Student: The target is a HEAT repeat-containing PBS lyase from Cyanophyceae, or possibly one domain of it: MSFYPELDGLNLVELIECFQHSYLENEESSVYYDEAAMLIRQQGEAGIAFLFGQIEKANSVQLKGILLALTFPPPVENPLLRSLLLTYLRDDRPLIIAEAIDGLRMLGAKDTVDIVLPLHIHPDPYVRGSVLRFMSRLYPNSSQPLLIEALQDPDYIVRENAIDELDDLGAVEAVANIRPLLTDSHPHVRQAAETAIQNLA

The starting design is an 80-residue minibinder: MKEHLNFLSVMGGRLVRLAKKNPEKKERVVDHLAKHAEKVDPELKGVFKKFLDNPSKYKEFIEKFLKKKGYSLDGFFSPQ

Structure prediction before any mutation:
């Protein structure tokens, strides 16, 4: 079952046709390719082989969907997957960098922290957000200072993400740092702050 | 059950963000998340009706339900 009913019940050939259709023009097509790629993976070895073989040809939203599908828990067991994700940390597209960081987190690749952590100052807020999730999940005992610092990020995407990660960690000592965000300029941040303070109290 | 929990954990945030940017898709997102939640536990489906009024509480609804049913939250948000 998928968010797009037209993808339900399709065989591998039909799914590949949907995935390779590059004419979807709306910004929401990112979720479409995520769902299509995951359905292709669910077809077994043939679907996984297609996803790997498509990497070089994929556009940005297709590639993001492929990386998601290959790393979706449990990650595909392939010795090249980790090195592939590391390569994409140097990609010039923030969408791909962010997905690669999320993928390394799904792999549990704690040993990549020296490469991932410096990206917390990346100019793109989605990249910075993915670093926060990487650190909070793989380094829960030491990530709190980074998350508290991120509460001051100029982009609301990062501020909201930092609140959510502090909440998920049960960081009760961060309530004092979250409280000023009850009056944040952005409504999503104000809402996240309200929720986090209720959960942590 | 594990497959649907993983979906909610990984895809839930992406779908919530889609709904925040596209209010016309909100009902469809809630319905889809509720379908996955129902496969975990039928009672979880009803919890998502509150999501329409406050989409930023997606994680809270899931965490409160998991705690109420005695599920371990460590496994839900742990790295894979």
């Amino acid at each position: 079952m998928s968010f797009y009913p037209e993808l339900d019940g399709l065989n591998l050939v039909e799914l590949i046709e949907c995935f390779q259709h590059s004419y979807l023009e709306n910004e929401e097509s990112s979720v479409y390719y995520d769902e299509a790629a995951m359905l292709i993976r669910q077809q077994g070895e043939a679907g996984i082989a297609f996803l790997f073989g498509q990497i070089e040809k994929a556009n940005s939203v297709q590639l993001k969907g492929i990386l998601l599908a290959l790393t979706f828990p449990p990650p595909v067991e392939n010795p090249l997957l980790r090195s592939l994700l590391l390569t994409y940390l140097r990609d010039d597209r923030p969408l791909i960098i962010a997905e690669a960081i999320d993928g390394l987190r799904m792999l549990g690749a704690k040993d990549t922290v020296d490469i991932v952590l410096p990206l917390h100052i990346h100019p793109d807020p989605y990249v910075r957000g993915s670093v926060l999730r990487f650190m909070s999940r793989l380094y829960p005992n030491s990530s709190q200072p980074l998350l508290i610092e991120a509460l001051q990020d100029p982009d609301y995407i990062v501020r909201e993400n930092a609140i959510d990660e502090l909440d998920d960690l049960g960081a009760v000592e961060a309530v004092a740092n979250i409280r000023p965000l009850l009056t944040d300029s952005h409504p999503h941040v104000r809402q996240a702050a309200e929720t986090a303070i209720q959960n942590l109290a | 059950m594990k497959e649907h929990l993983n979906f909610l954990s990984v895809m839930g945030g992406r779908l919530v963000r889609l709904a925040k940017k596209n209010p016309e898709k909100k009902e469809r997102v809630v319905d889809h998340l509720a379908k996955h939640a129902e496969k975990v536990d039928p009672e979880l489906k009803g919890v998502f009706k509150k999501f329409l009024d406050n989409p930023s509480k997606y994680k809270e609804f899931i965490e409160k339900f998991l705690k109420k049913k005695g599920y371990s939250l460590d496994g839900f948000f742990s790295p894979q």

Where do they meet?

Tutor: Binder helix 1 lies against the target's hydrophobic M38, L68 and F72, with acidic D34 and E99 nearby. Helix 2 meets the target's N-terminal loop around F3, and helix 3 approaches its D167 and T195. All structures and binding effects here are computed predictions, not measurements.

Student: What's the verdict on N22H with V29W?

Tutor: Unfavorable, with far weaker predicted binding. Binder loop residue N22 has no stable contact, while V29 in helix 2 rests against target F3. Tryptophan may be too bulky there, but the variant cannot be placed reliably on the target, so that is an inference. The starting design stays.

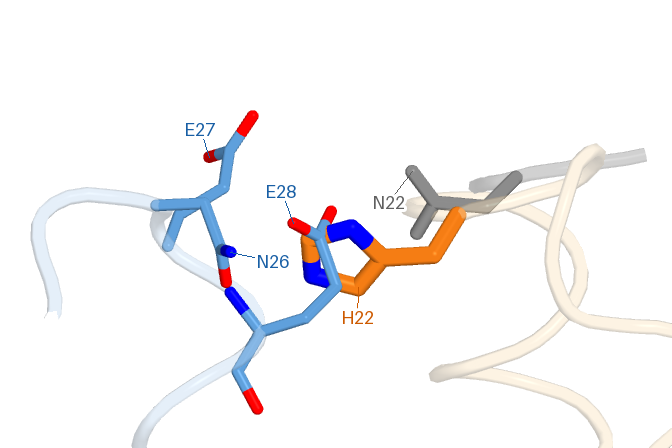
N22H near target N26, E27 and E28, with the old side chain gray, the new one orange and target residues blue. These views use one predicted model apiece and draw its polar contacts as dashes; the text goes by what most predictions agree on, which may be fewer bonds.

Student: Compare the R17D, N54D and Q80E variant with the starting design: which binds more tightly?

Tutor: The starting design, by a wide predicted margin. There, R17 in helix 1 grazes target Y126, while loop residues N54 and Q80 meet target Q191 and, faintly, R105. The variant has no dependable binding mode, perhaps because three new acids suit this largely acidic site poorly.

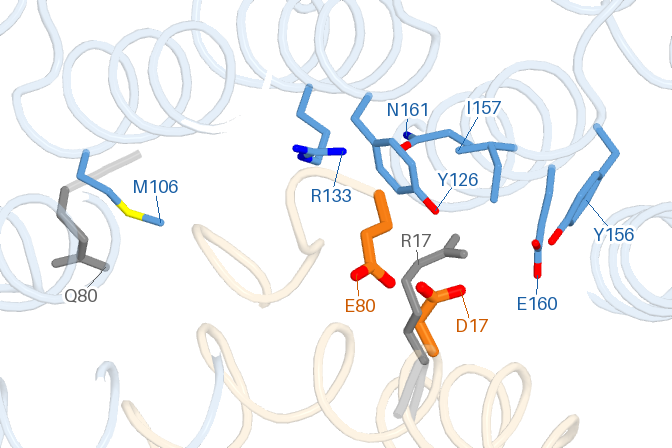
Q80E and R17D, with target residues including Y126, R133 and E160.

Student: Suppose K20R and E60S go in. What happens to binding?

Tutor: Predicted binding increases. In helix 1, R20 keeps lysine's salt bridge to target E160 and its contact with H188. In helix 3, E60 lies against target T195, whereas S60 hydrogen-bonds to N199. Shedding a negative charge may help, though the substitutions aren't separated. Both carry forward.

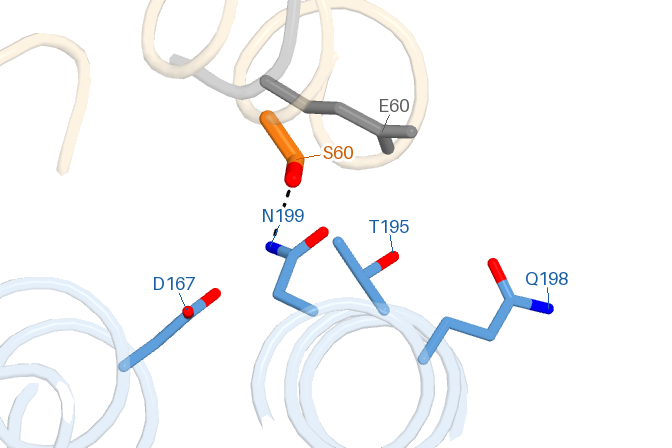
E60S beside target D167, T195, Q198 and N199.

Student: How do N6L and K59F affect affinity?

Tutor: There is no discernible predicted effect. In helix 1, position 6 leaves target F72 and a hydrogen bond to the P73 backbone for Q42. In helix 3, K59 only brushes target D164, while F59 reaches F72 as the binder shifts. Gains and losses may cancel, and neither substitution is kept.

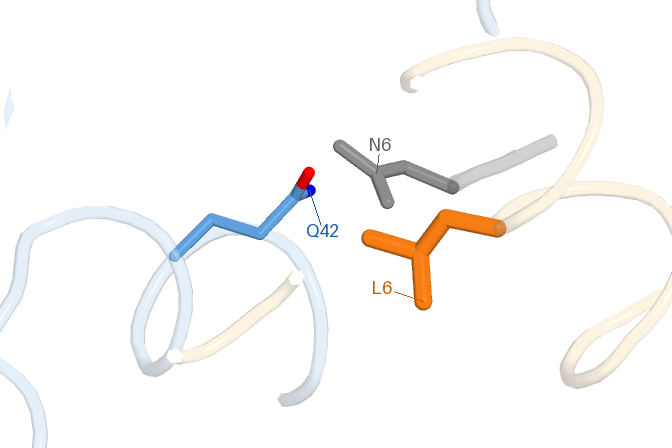
N6L beside target Q42.

Student: What do R17P and K25R do to the strength of the complex?

Tutor: They are predicted to weaken it greatly. Binder R17 now forms a salt bridge with target E27, and K25 in helix 2 forms one with E28. The variant finds no convincing placement. K25R preserves charge, so the likelier culprit is proline, which tends to disrupt a helix.

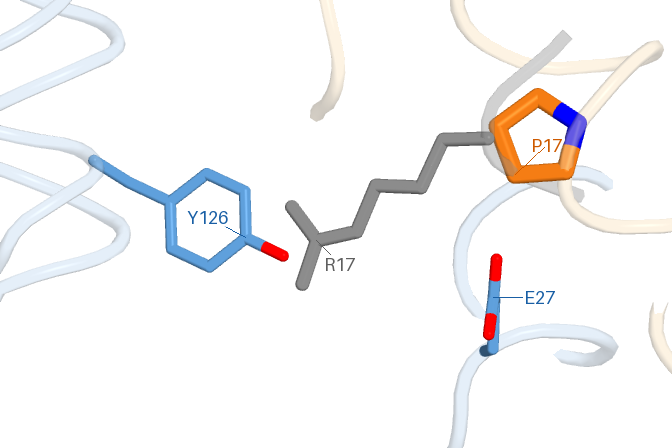
R17P with target E27 and Y126.

Student: Does the R14V and K57E variant retain less affinity than the best design so far?

Tutor: Yes, far less is predicted. R14 in helix 1 pairs with target D34, E99 and D102, which valine cannot do. K57 in helix 3 only skims target T195, but reversing its charge could also hurt. The variant's own contacts are too uncertain to read.

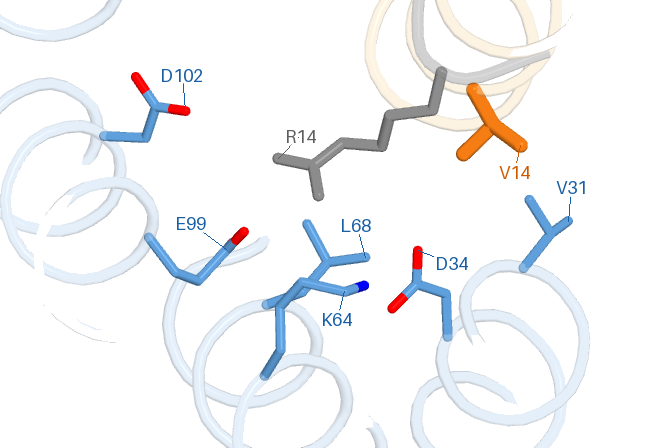
R14V among target residues including D34, L68, E99 and D102.

Student: What's the verdict on F7Y, R14K and S60R?

Tutor: Favorable: predicted binding improves, and all three carry forward. In helix 1, F7 hardly reaches the target, whereas Y7 hydrogen-bonds to its E35 and lies against M38, a plausible benefit of the added hydroxyl. K14 keeps contact with target L68 but only the E99 salt bridge. R60 rests on target N199 in place of serine's hydrogen bond. No single substitution can take the credit.

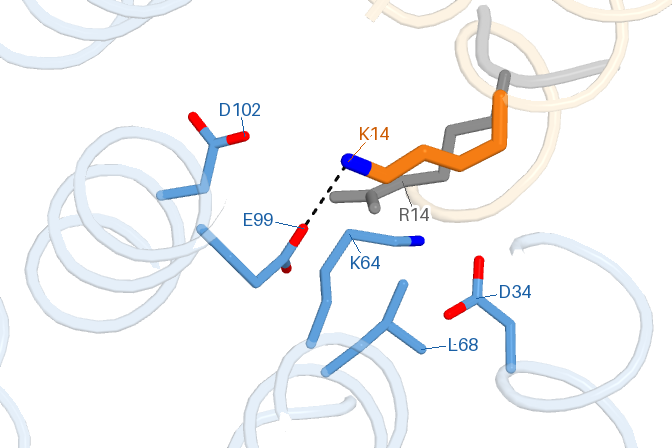
R14K with target D34, K64, L68, E99 and D102.

Student: Which binds more tightly, the M11Q and V29K variant or the best design so far?

Tutor: The best design so far, by a large computed margin. Its M11 in helix 1 nestles against target D34, M38 and L68, and its V29 against F3. Both substitutions put polar groups at largely hydrophobic contacts, which may explain why no reliable complex emerges.

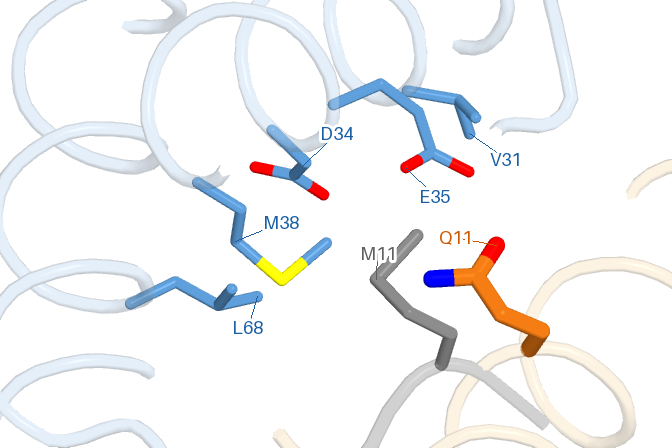
M11Q with target residues including D34, M38 and L68.

Student: If V29L, H36I and D53N are introduced, what happens to binding?

Tutor: Predicted binding drops sharply, leaving the binder's position uncertain. H36 in helix 2 hydrogen-bonds to the backbone of target M1, which an isoleucine side chain cannot do. Leucine may also fit target F3 less well than valine. Binder loop residue D53 has only a glancing contact with target Q191.

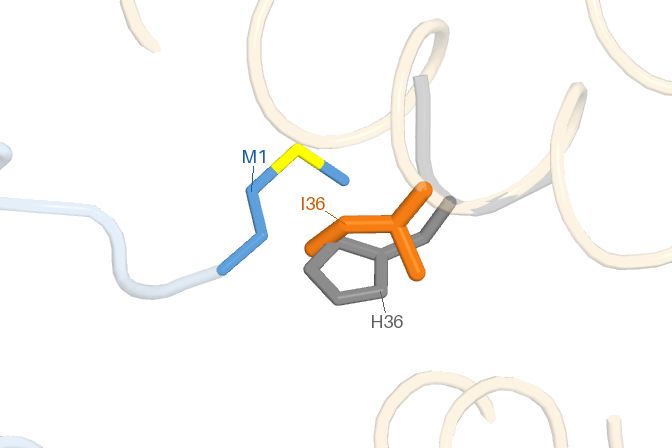
H36I beside target M1.

Student: Evaluate the effect of Y7K and R17N on affinity.

Tutor: Modelled affinity decreases greatly. The substitutions remove the tyrosine that meets target E35 and M38, and the arginine that lies on Y126. Lysine might seem a good partner for that glutamate, but no trustworthy arrangement appears. The ring's packing or arginine's reach may be missed.

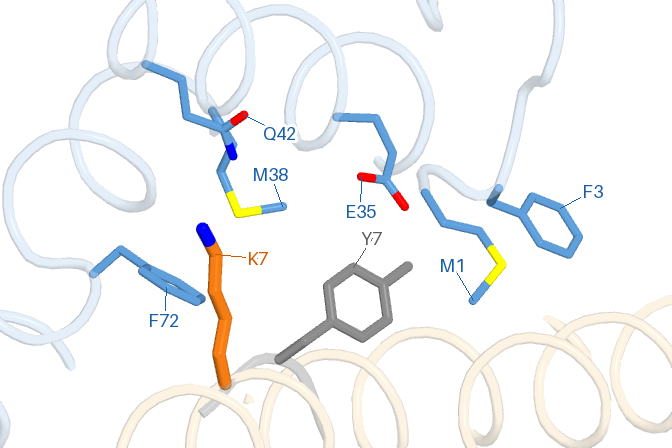
Y7K with target residues including E35, M38 and F72.

Student: What do N6S, R17E and S56A do to the strength of the complex?

Tutor: They weaken it severely in the prediction. Beforehand, binder N6 touches target F72 and P73, R17 touches Y126, and S56 in helix 3 touches A192 and T195. The new contacts are unresolved. Smaller side chains may lose packing, and an acid at 17 may be repelled by target E27.

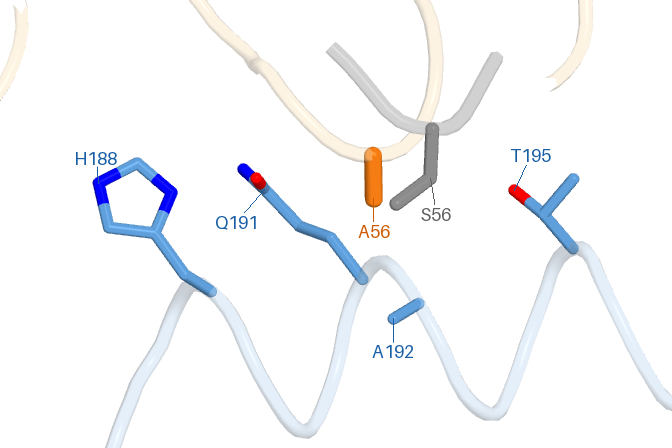
S56A with target H188, Q191, A192 and T195.

Student: Does the L18V, E63K and K64S variant retain less affinity than the best design so far?

Tutor: No, it is predicted to hold more, and all three are kept. In helix 3, E63 sits near the like charge of target D168, and K63 turns that into a salt bridge. Binder K64 has no lasting partner, while S64 hydrogen-bonds to target N199. In helix 1, V18 keeps target V31 but gives up leucine's contacts with F3, E27 and E28. The charge reversal is an attractive explanation, but it isn't isolated, and the binder also shifts.

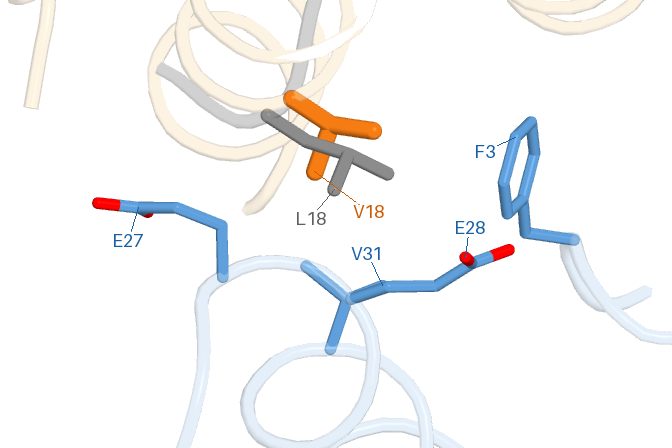
L18V with target F3, E27, E28 and V31.

Student: What's the verdict on V29A with R60Y?

Tutor: Unfavorable, with weaker predicted binding. In the best design so far, R60 now forms salt bridges with target E160 and D164. Y60 loses both and rests on target Q198. A29 still touches target F3, though with a smaller side chain. Either change could contribute.

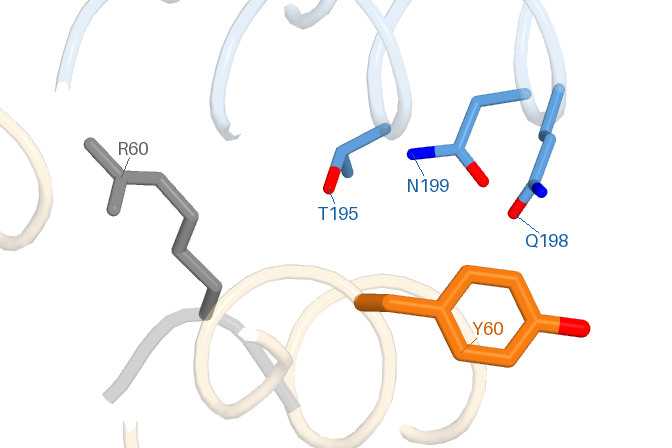
R60Y with target T195, Q198 and N199.

Student: Compare the R28Y and D74N variant with the best design so far: which binds more tightly?

Tutor: Neither; they look about equivalent in the prediction. In helix 2, Y28 retains arginine's packing and hydrogen bond at target F3, but loses the salt bridge to E28. At binder loop position 74, a salt bridge to target R137 becomes a hydrogen bond. The surviving contacts may suffice, but neither substitution is kept.

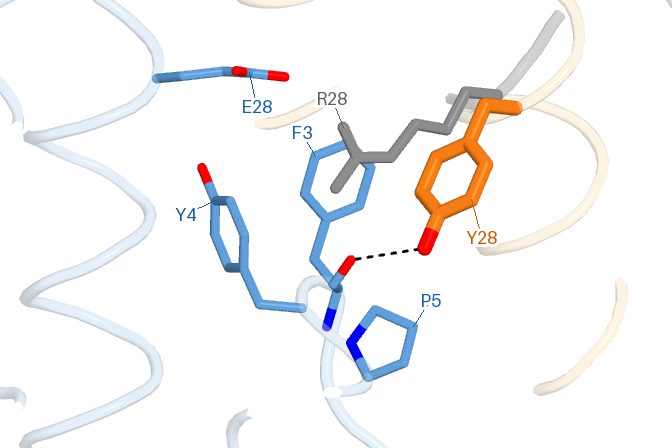
R28Y with target F3, Y4, P5 and E28.

Student: Suppose R28Y comes with Y7N and H32M. What happens to binding?

Tutor: Predicted binding falls steeply, with no clear docking position. Since R28Y is tolerated alongside D74N, suspicion falls on the other two. Asparagine may be too short to reach target E35 as Y7 does. Methionine removes the ring of H32 in helix 2, which covers target M1, S2 and F3 and hydrogen-bonds to the F3 backbone.

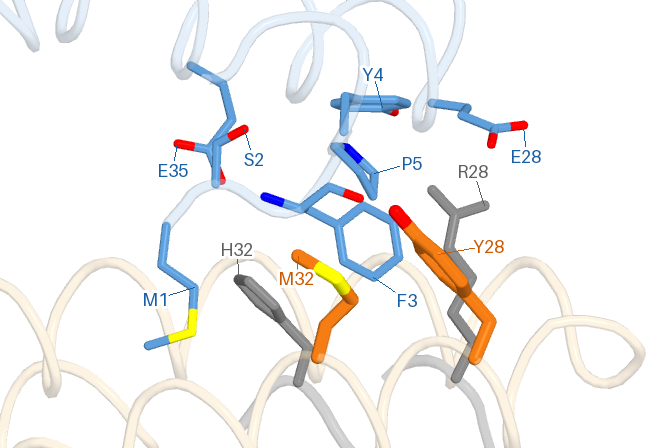
H32M and R28Y with target residues including M1, S2, F3 and E28.

Student: Evaluate the effect of R17A and R60T on affinity.

Tutor: Predicted affinity decreases. Binder R17 pairs with target E27 and lies on Y126, whereas A17 scarcely reaches E27. T60 keeps target T195 but loses the salt bridges to E160 and D164. Removing two long, positive side chains from an acidic surface is the likely cost.

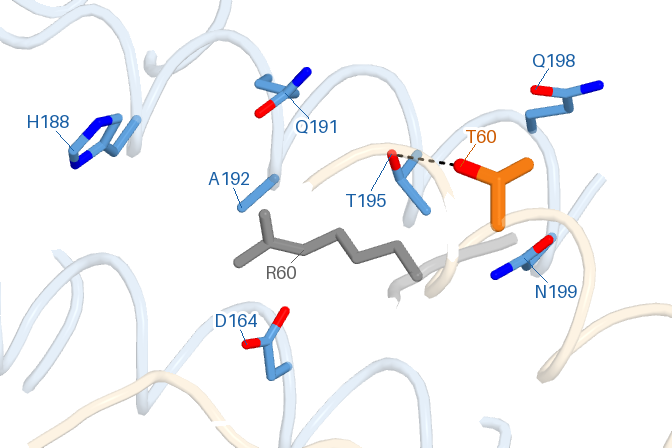
R60T with target residues including D164, A192 and T195.

Student: What do R17K, K21L and H32R do to the strength of the complex?

Tutor: They are predicted to weaken it greatly. In helix 1, R17 and K21 both form salt bridges with target E27, and neither K17 nor L21 does. R32 gains one with target E35, but loses histidine's M1 contact and F3 hydrogen bond. The binder shifts, and its V10, M11 and K14 all lose target L68. The new charge pairing apparently cannot compensate.

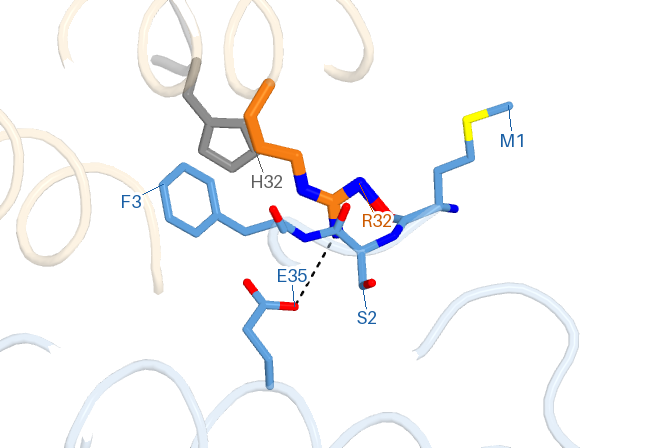
H32R with target M1, S2, F3 and E35.

Student: Which design is best overall?

Tutor: The one carrying F7Y, R14K, L18V, K20R, E60R, E63K and K64S. It is predicted to bind far better than the start, with a confidently modelled interface: MKEHLNYLSVMGGKLVRVARKNPEKKERVVDHLAKHAEKVDPELKGVFKKFLDNPSKYKRFIKSFLKKKGYSLDGFFSPQ

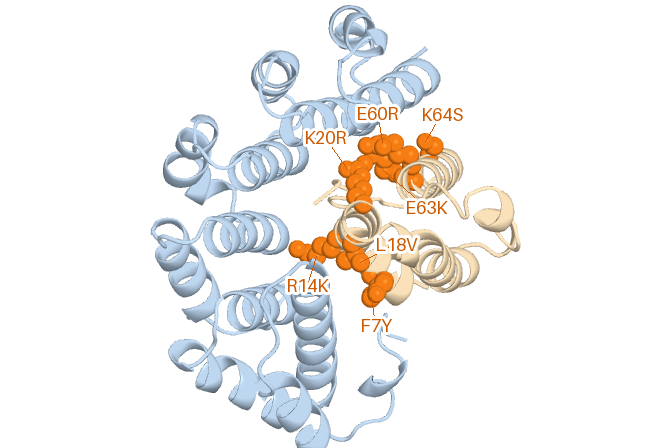
The final complex, with the target pale blue, the binder pale orange and side chains that differ from the start as orange spheres.

Student: So what does this target want from a binder?

Tutor: The predictions favor hydrophobic packing surrounded by positive charge, although grouped substitutions leave each position's role an inference. On binder helix 1, that means nonpolar V10 and M11 against target L68, and tyrosine at 7 to hydrogen-bond with E35. Basic side chains at binder positions 14, 17, 20 and 21 meet target E99, E27 and E160, with arginine preferred at 17.

On helix 2, they favor valine at 29 and histidines at 32 and 36 around the target's N-terminus. On helix 3, they favor R60 and K63 facing target E160, D164 and D168, and a small polar S64 beside target N199.

They argue against adding acids near these acidic patches, putting proline in helix 1, making binder positions 11 and 29 polar, or changing the size of the side chain at 29.